Side-chain replacements in a nanobody modelled against an Imm33 domain protein

The target was an Imm33 domain-containing immunity protein from Actinomycetes.

Target sequence, possibly one domain of the protein: MWFGDLAKAAIVSARVARDGVPAGWLYREDPDHDGDSGWRVFAGDESQEYVDDSANAAVVPLRDLIKAEPALEELFEAPSGSAFERGADGFVKAER

Starting nanobody, numbered sequentially along the chain: QVQLQESGGGLVQAGGSLRLSCAASGRISSIKQIGWFRQAPGKEREFVAAIRWIGGDTNYADSVKGRFTISRDNAKNTVYLQMNSLKPEDTAVYYCAALAVDESGDLEDYWGQGTQVTVSS

Folding the sequences together gives this model.
């Protein structure tokens, strides 16, 4: 990944960003602004009420997510519209 | 473990040019990429340009494509940012930054102290 892309941020569930739960569900949408990677990253166990509360989201640089979980780097190269879920043997491509 | 020192900042009129330099020292063999970010007052730091240490491929932010050129002097461990056709909106502190692999194999970023670029109308 390019340095400029690694410096962009994802929107991350506090389950992943704060509670230390590994990423379990992630998808990429079109960026909202130049600093946004378009990635949205979740543990996969969040209730809808949890996700709807903006206090439960964090803005995290992609490099920090990769530092915590190196397997994410390959996934973050995927284009807008991509989604992944954690399976038994690693991440698998998913539909949005 | 990587030290970066910027130079070449200053005051220039719109339409003018400046060349920034970034001298790298320390564990330079660990560097994967090196580049430039900038931060204007009251704004978030933004990416400008990067070059891969091996191979020399380059990448640019859309706002600077065609005006700025990043290059490397292989003999001097120095990276340059040639800034042409400067605009007042290019006014910022410019930071040199490196992505390098530490002793544990982890990807780390290292930053210079910054150099001021001011573009007057």
């Amino acid at each position: 990944m390019w340095f400029g892309d690694l410096a962009k941020a994802a929107i991350v569930s506090a389950r992943v960003a704060r509670d230390g739960v590994p990423a379990g569900w992630l998808y990429r949408e079109d960026p909202d602004h130049d600093g946004d990677s378009g990635w949205r990253v979740f543990a996969g166990d969040e209730s809808q009420e949890y996700v709807d509360d903006s206090a439960n989201a964090a803005v995290v640089p992609l490099r920090d997510l990769i530092k915590a979980e190196p397997a994410l780097e390959e996934l973050f190269e995927a284009p807008s519209g991509s989604a992944f879920e954690r399976g038994a043997d690693g991440f698998v491509k998913a539909e949005r | 473990q990587v030290q970066l020192q910027e130079s070449g900042g200053g005051l220039v009129q719109a339409g003018g040019s400046l060349r920034l330099s970034c001298a790298a020292s320390g564990r330079i063999s660990s560097i994967k990429q090196i580049g430039w970010f900038r931060q204007a007052p009251g704004k978030e730091r933004e990416f400008v340009a990067a070059i891969r240490w091996i191979g020399g491929d380059t990448n640019y932010a859309d706002s600077v494509k065609g005006r700025f050129t990043i290059s490397r002097d292989n003999a001097k461990n120095t990276v340059y940012l040639q800034m042409n056709s400067l605009k007042p909106e290019d006014t910022a502190v410019y930071y040199c930054a490196a992505l390098a692999v530490d002793e544990s194999g982890d990807l780390e970023d290292y930053w210079g102290q910054g150099t001021q670029v001011t573009v007057s109308s």

All structures and binding outcomes below were computed, and none was measured experimentally.

The first variant changed Asn59 to Tyr in the nanobody's CDR2 and was predicted to destabilize the complex severely. Asn59 had rested against the target's Trp2, whereas the variant could not be placed reliably on the target. A large aromatic ring may not have fitted beside the tryptophan. The starting design remained the baseline.

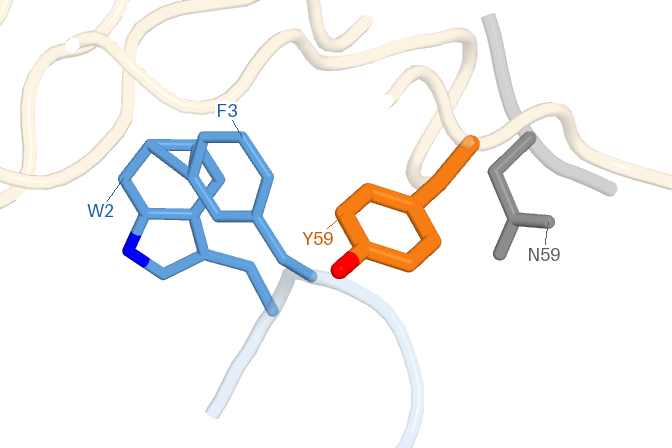
Asn59 to Tyr near target Trp2 and Phe3, with the old side chain in gray, the new one in orange and target residues in blue. Throughout, dashed lines are the polar contacts of just the one model drawn; the description keeps to bonds found in a majority of the models.

Replacing Ala98 with Val in CDR3 left predicted affinity about level. Both side chains only grazed the target's Phe3, so the added hydrophobic bulk apparently found little surface to cover. Ala98 was retained.

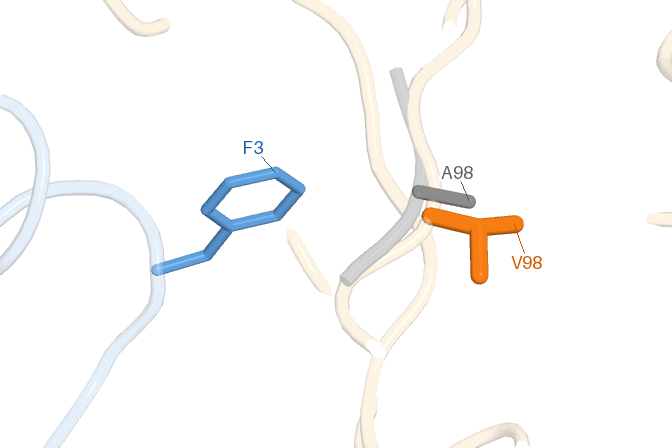
Ala98 to Val, with target Phe3.

The next variant combined Ala50 to Leu, Ile51 to Phe and Thr58 to Asn in CDR2 with Ala97 to Leu in CDR3, and was computed to be highly unfavorable. In the baseline, Ala50 lay against the target's Trp2 and Ala97 against its Phe3, while Ile51 and Thr58 just brushed Trp2. No dependable binding geometry emerged. Enlarging the alanines could have crowded both target rings, but no single replacement could be blamed, and none was kept.

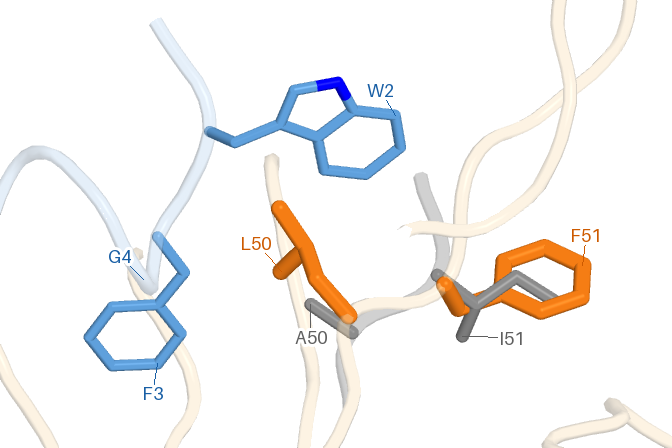
Ala50 to Leu and Ile51 to Phe, with the variant overlaid on the earlier pose, near target Trp2, Phe3 and Gly4.

Ala98 to Ser was essentially neutral by the score and was not adopted. Serine kept the same marginal contact with the target's Phe3. With a hydroxyl making as little difference as a branched hydrocarbon, this position seemed to contribute little to recognition.

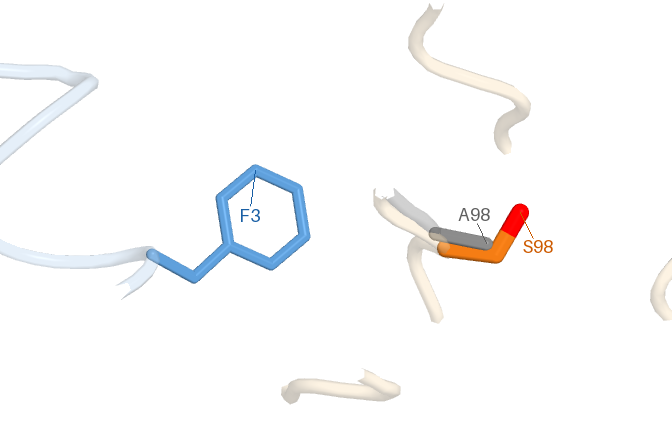
Ala98 to Ser, with target Phe3.

Together, Ile51 to Val and Arg52 to Phe in CDR2 and Glu108 to Pro and Asp109 to Asn in CDR3 were predicted to diminish binding. Ile51 had been at the fringe of the target's Trp2, and Arg52 had lain against it. Glu108 had formed a salt bridge with target Lys67, and Asp109 had paired with target Arg63 while touching Phe3. The variant's placement was uncertain, leaving the effects of lost charges, a new ring and a backbone-restricting proline unresolved. The baseline stood.

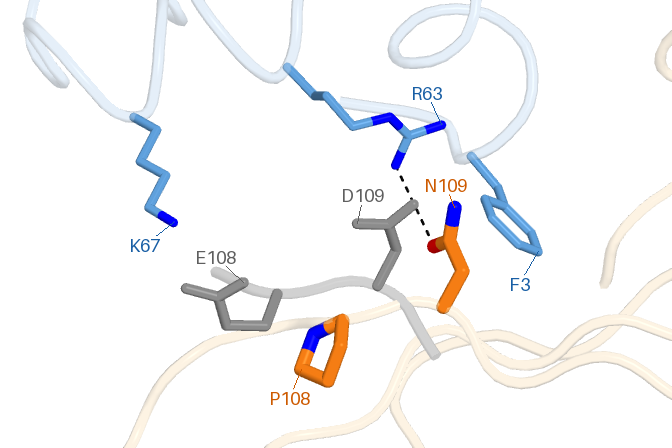
Asp109 to Asn and Glu108 to Pro, with target Phe3, Arg63 and Lys67.

With Leu107 changed to Tyr in CDR3, predicted affinity rose. Leucine had made no persistent contact, but tyrosine packed against the target's Leu6, Arg63 and Glu73 and formed a hydrogen bond to Glu73. A broad ring tipped with a hydroxyl plausibly suited this mixed nonpolar and charged surface. The salt bridge to target Lys67 also passed from the nanobody's Glu108 to its Asp106. This variant became the baseline.

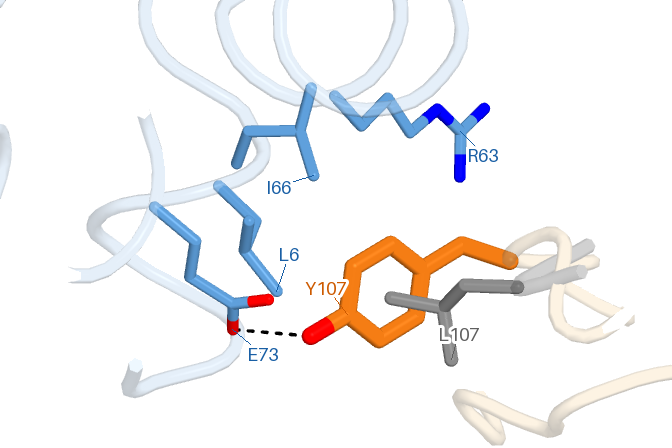
Leu107 to Tyr, with target Leu6, Arg63, Ile66 and Glu73.

Asp109 to Tyr was far inferior by the score and was discarded. Aspartate had contacted the target's Phe3 and formed a salt bridge with its Arg63, while the tyrosine variant had no well-defined position on the target. The ring may have been too large for the space between those residues.

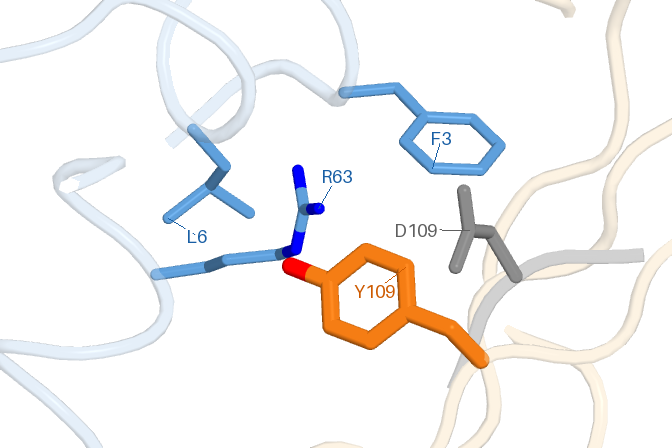
Asp109 to Tyr, with target Phe3, Leu6 and Arg63.

Changing Arg52 to Ser was predicted to destabilize the complex. Arginine had lain against the target's Trp2, which the short serine hardly reached, and the salt bridge from nanobody Asp106 to target Lys67 also disappeared. Poorer coverage of the tryptophan ring was a likely contributor. Arg52 was kept.

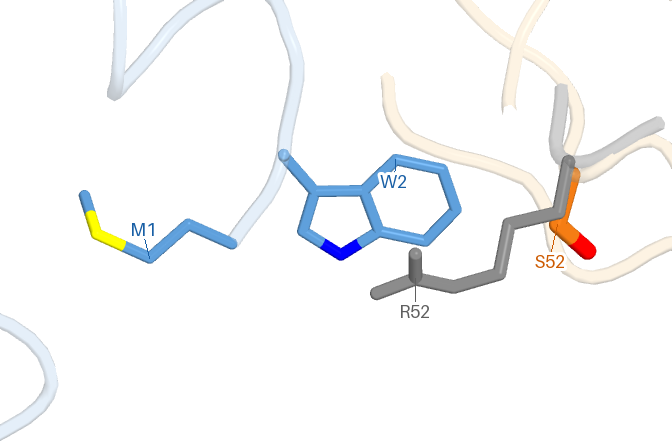
Arg52 to Ser, with target Met1 and Trp2.

In CDR1, Gln33 to Trp was predicted to diminish binding sharply and was rejected. Glutamine had hydrogen-bonded to the backbone of the target's Met1 and Phe3 while packing against Trp2 and Phe3. The model found no convincing arrangement for the variant. Glutamine's slender amide can both donate and accept hydrogen bonds, a role that the bulky indole probably could not fill.

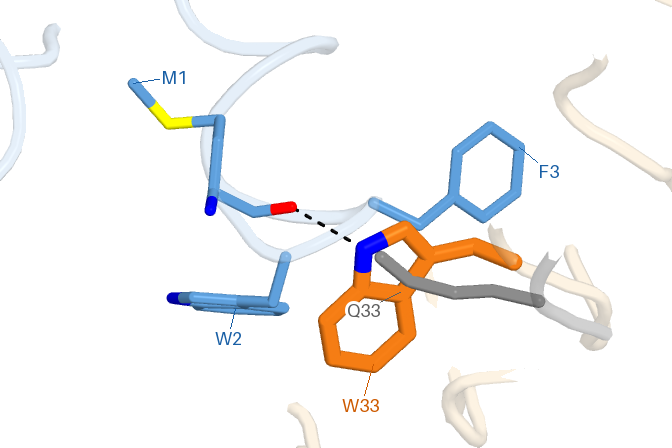
Gln33 to Trp, with target Met1, Trp2 and Phe3.

Predicted affinity fell when Arg52 was replaced with Lys. Lysine preserved both the positive charge and the packing against the target's Trp2, so the contacts did not explain the decline. One possibility was that arginine's flat guanidinium group suited an aromatic face better than either lysine or serine. The baseline was unchanged.

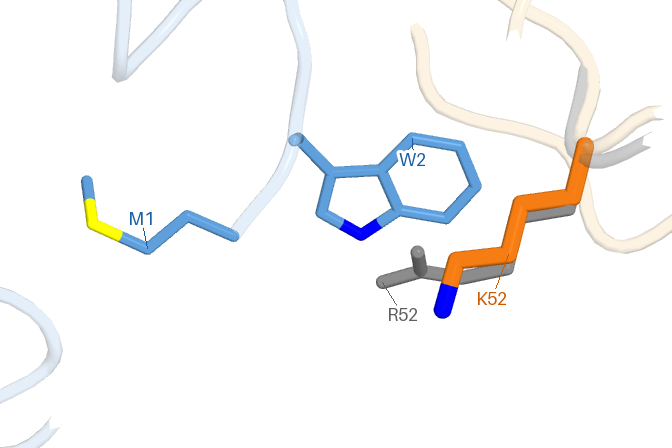
Arg52 to Lys, with target Met1 and Trp2.

A variant carrying Asp57 to Glu, Thr58 to Asn and Asn59 to Thr in CDR2, plus Asp106 to Ser in CDR3, was computed to be unfavorable. The CDR2 residues kept their previous contacts with the target's Trp2. Ser106 still touched target Lys67 but could not form a salt bridge, while nanobody Tyr107 gained contact with target Ile66. Leaving Lys67 without an acidic partner may have mattered, though the replacements were not separated. None was carried forward.

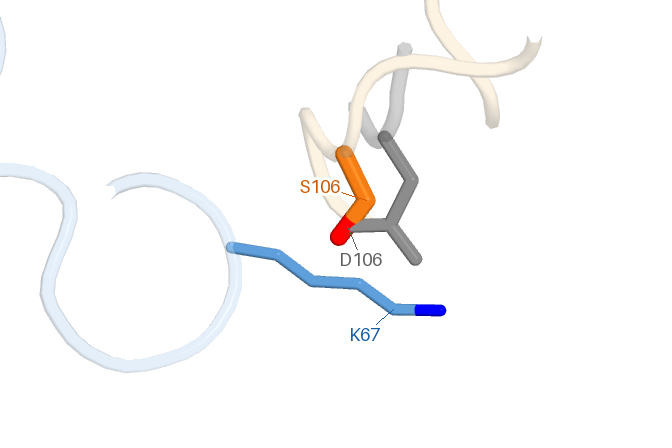
Asp106 to Ser, with target Lys67.

Ser29 to Asp and Gly35 to Ala in CDR1, combined with Val101 to Asp and Asp106 to Arg in CDR3, were predicted to boost binding. Positions 29 and 101 had no lasting target contact before or after. Ala35 placed a methyl group against the target's Phe3, which glycine had not engaged. Arg106 formed a salt bridge with target Glu73 in place of aspartate's bridge with Lys67, and nanobody Glu108 paired with Lys67 again. The nanobody's Tyr107 also reached target Ile66, while its Asp109 lost contact with Phe3. Fuller packing and partners for both target charges could explain the gain, but credit could not be divided. All four replacements entered the baseline.

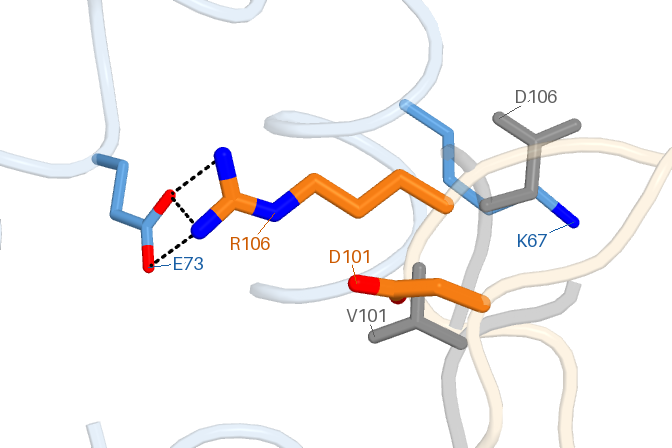
Asp106 to Arg and Val101 to Asp, with target Lys67 and Glu73.

Ala97 to Trp caused a steep fall in predicted affinity and was dropped. Alanine had sat directly against the target's Phe3, and with tryptophan the complex could not be modelled with confidence. The earlier variant containing Leu97 had fared similarly, consistent with there being room for only a small side chain.

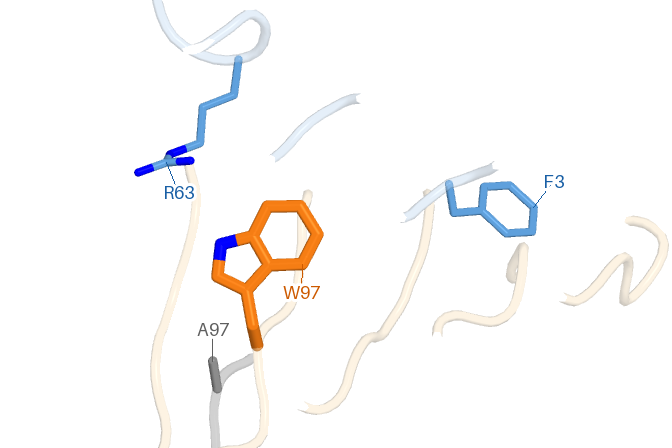
Ala97 to Trp, with target Phe3 and Arg63.

Thr58 to Pro in CDR2 had no appreciable effect on predicted binding. Both residues only skimmed the target's Trp2, suggesting that this peripheral position needed neither a hydroxyl nor much backbone freedom. Thr58 stayed in the baseline.

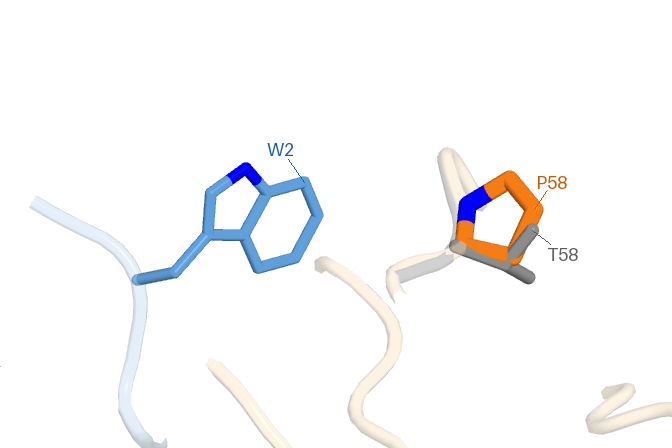
Thr58 to Pro, with target Trp2.

The Tyr107 to Asn variant was inferior by the score and was set aside. Tyrosine had covered the target's Leu6, Arg63, Ile66 and Glu73 and hydrogen-bonded to Glu73, whereas asparagine merely brushed Lys67. Nanobody Arg106 lost its salt bridge to Glu73, and nanobody Gln33 lost its packing against target Phe3. A new bridge from nanobody Asp109 to Lys67 apparently did not compensate for the missing ring.

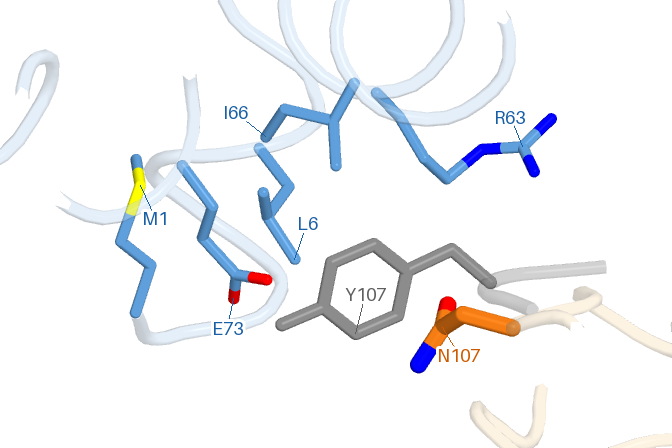
Tyr107 to Asn, with target Met1, Leu6, Arg63, Ile66 and Glu73.

Replacing Tyr107 with Arg was also computed to be unfavorable. Arg107 formed a salt bridge with the target's Glu73, but nanobody Arg106 lost its own, and the tyrosine's packing was gone. The variant thus seemed to give up a well-covered surface only to move an existing charge pair. Tyr107 was retained.

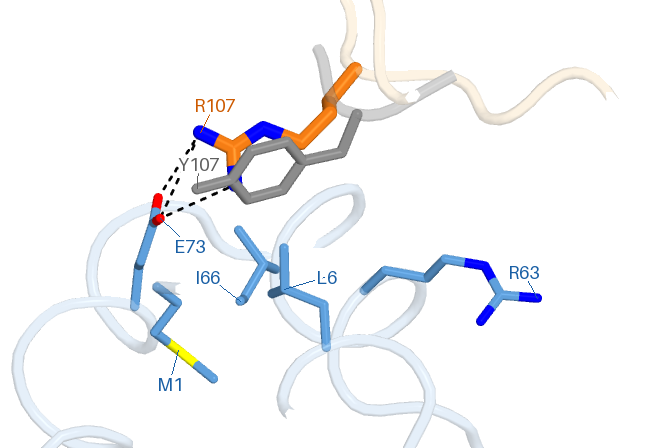
Tyr107 to Arg, with target Met1, Leu6, Arg63, Ile66 and Glu73.

Asp109 to Ala was predicted to stabilize the complex. Alanine gave up the salt bridge with the target's Arg63 but still packed against that residue. Nanobody Arg106 gained a backbone hydrogen bond with target Lys67, and nanobody Tyr107 gained a hydrogen bond to the backbone of target Met1, although Gln33 of the nanobody no longer packed against Phe3. A smaller side chain may have let CDR3 settle more closely, in keeping with the poor result for tyrosine here. This variant became the baseline.

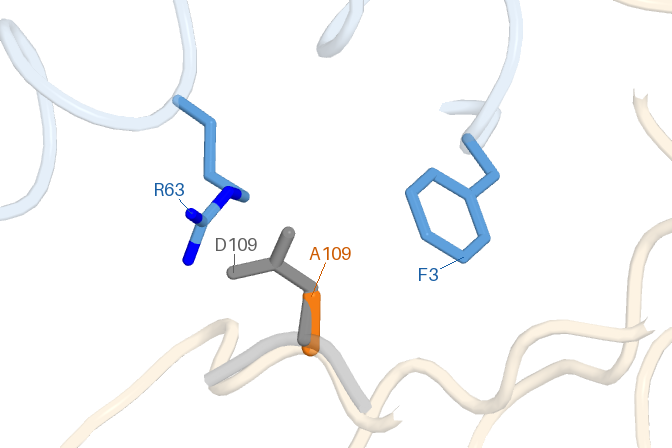
Asp109 to Ala, with target Phe3 and Arg63.

Ser104 to Thr in CDR3 was comparable to the baseline by the score and was not kept. Serine had made only glancing contact with the target's Lys67, and threonine made no consistent contact, so little appeared to depend on this side chain.

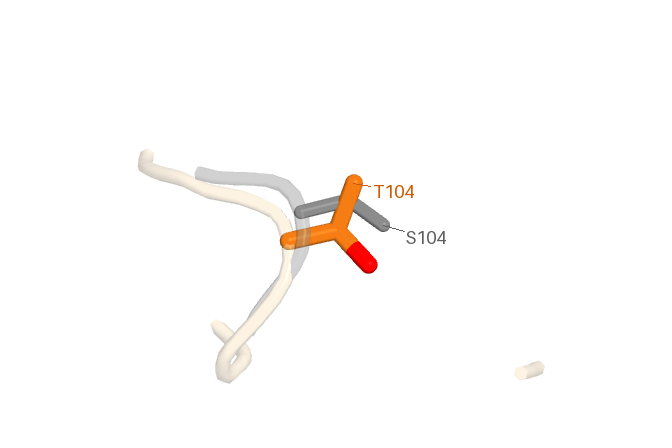
Ser104 to Thr, with no target residue close enough to be drawn.

The combination of Arg52 to His and Asp57 to Asn in CDR2 with Leu99 to Pro and Arg106 to Ile in CDR3 was predicted to destabilize the complex greatly. Arg52 and Asp57 had bordered the target's Trp2, Leu99 had packed against its Phe3, and Arg106 had engaged its Lys67 and Glu73. No reliable docking was obtained. Several parts of the interface were altered at once, so the cause remained unassigned and the baseline was retained.

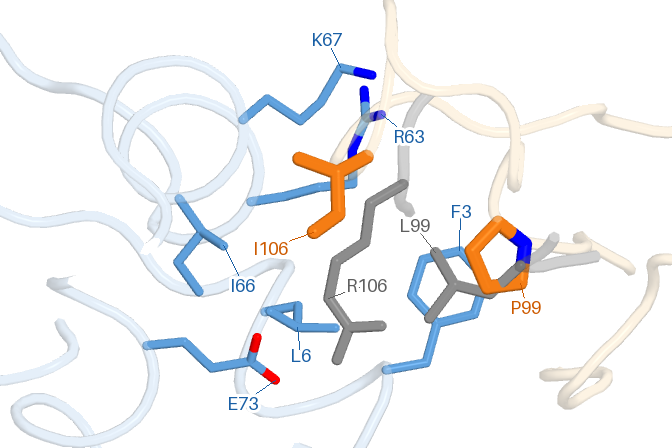
Leu99 to Pro and Arg106 to Ile, with the variant overlaid on the earlier pose, near target Phe3, Leu6, Arg63, Ile66, Lys67 and Glu73.

The best design overall carried Ser29 to Asp, Gly35 to Ala, Val101 to Asp, Asp106 to Arg, Leu107 to Tyr and Asp109 to Ala. It was far superior to the starting nanobody by the score, and its interface was modelled with confidence.

Final sequence: QVQLQESGGGLVQAGGSLRLSCAASGRIDSIKQIAWFRQAPGKEREFVAAIRWIGGDTNYADSVKGRFTISRDNAKNTVYLQMNSLKPEDTAVYYCAALADDESGRYEAYWGQGTQVTVSS

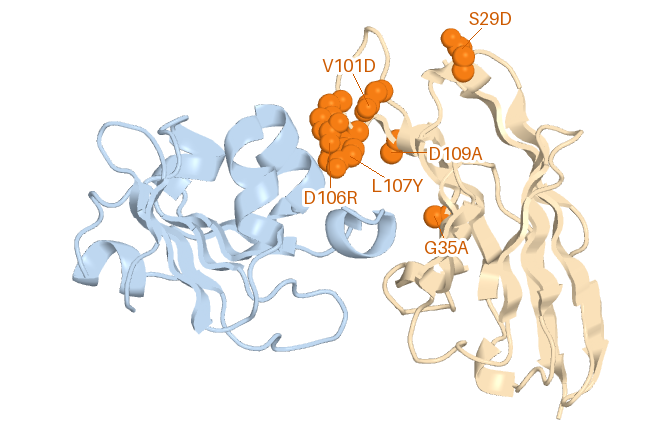
The final complex, with the target in pale blue, the nanobody in pale orange and side chains differing from the start as orange spheres.

The predictions favored a close fit around the target's N-terminal Trp2 and Phe3. Trp2 was enclosed by the nanobody's Ala50, Arg52, Asp57 and Asn59, with arginine preferred over lysine or serine at 52. Phe3 met small or hydrophobic side chains at nanobody Ala35, Phe37, Ala97 and Leu99, while the amide of Gln33 held the target backbone. Framework Phe37 and Phe47 also covered target Ala7 and Gly4, respectively. Framework Glu46 remained near the like-charged target Asp34, a possible repulsion that was never tested.

In CDR3, the predictions favored tyrosine at 107 to span target Leu6, Arg63, Ile66 and Glu73, and a small, uncharged alanine at 109 against Arg63. The best design also paired a basic residue at 106 with target Glu73 and an acidic one at 108 with target Lys67, though neither was tested alone. Nanobody positions 58, 98 and 104 tolerated the single replacements tried. The predictions argued against large aromatics at 33, 59, 97 and 109, and against trading the ring at 107 for a small polar or a basic side chain.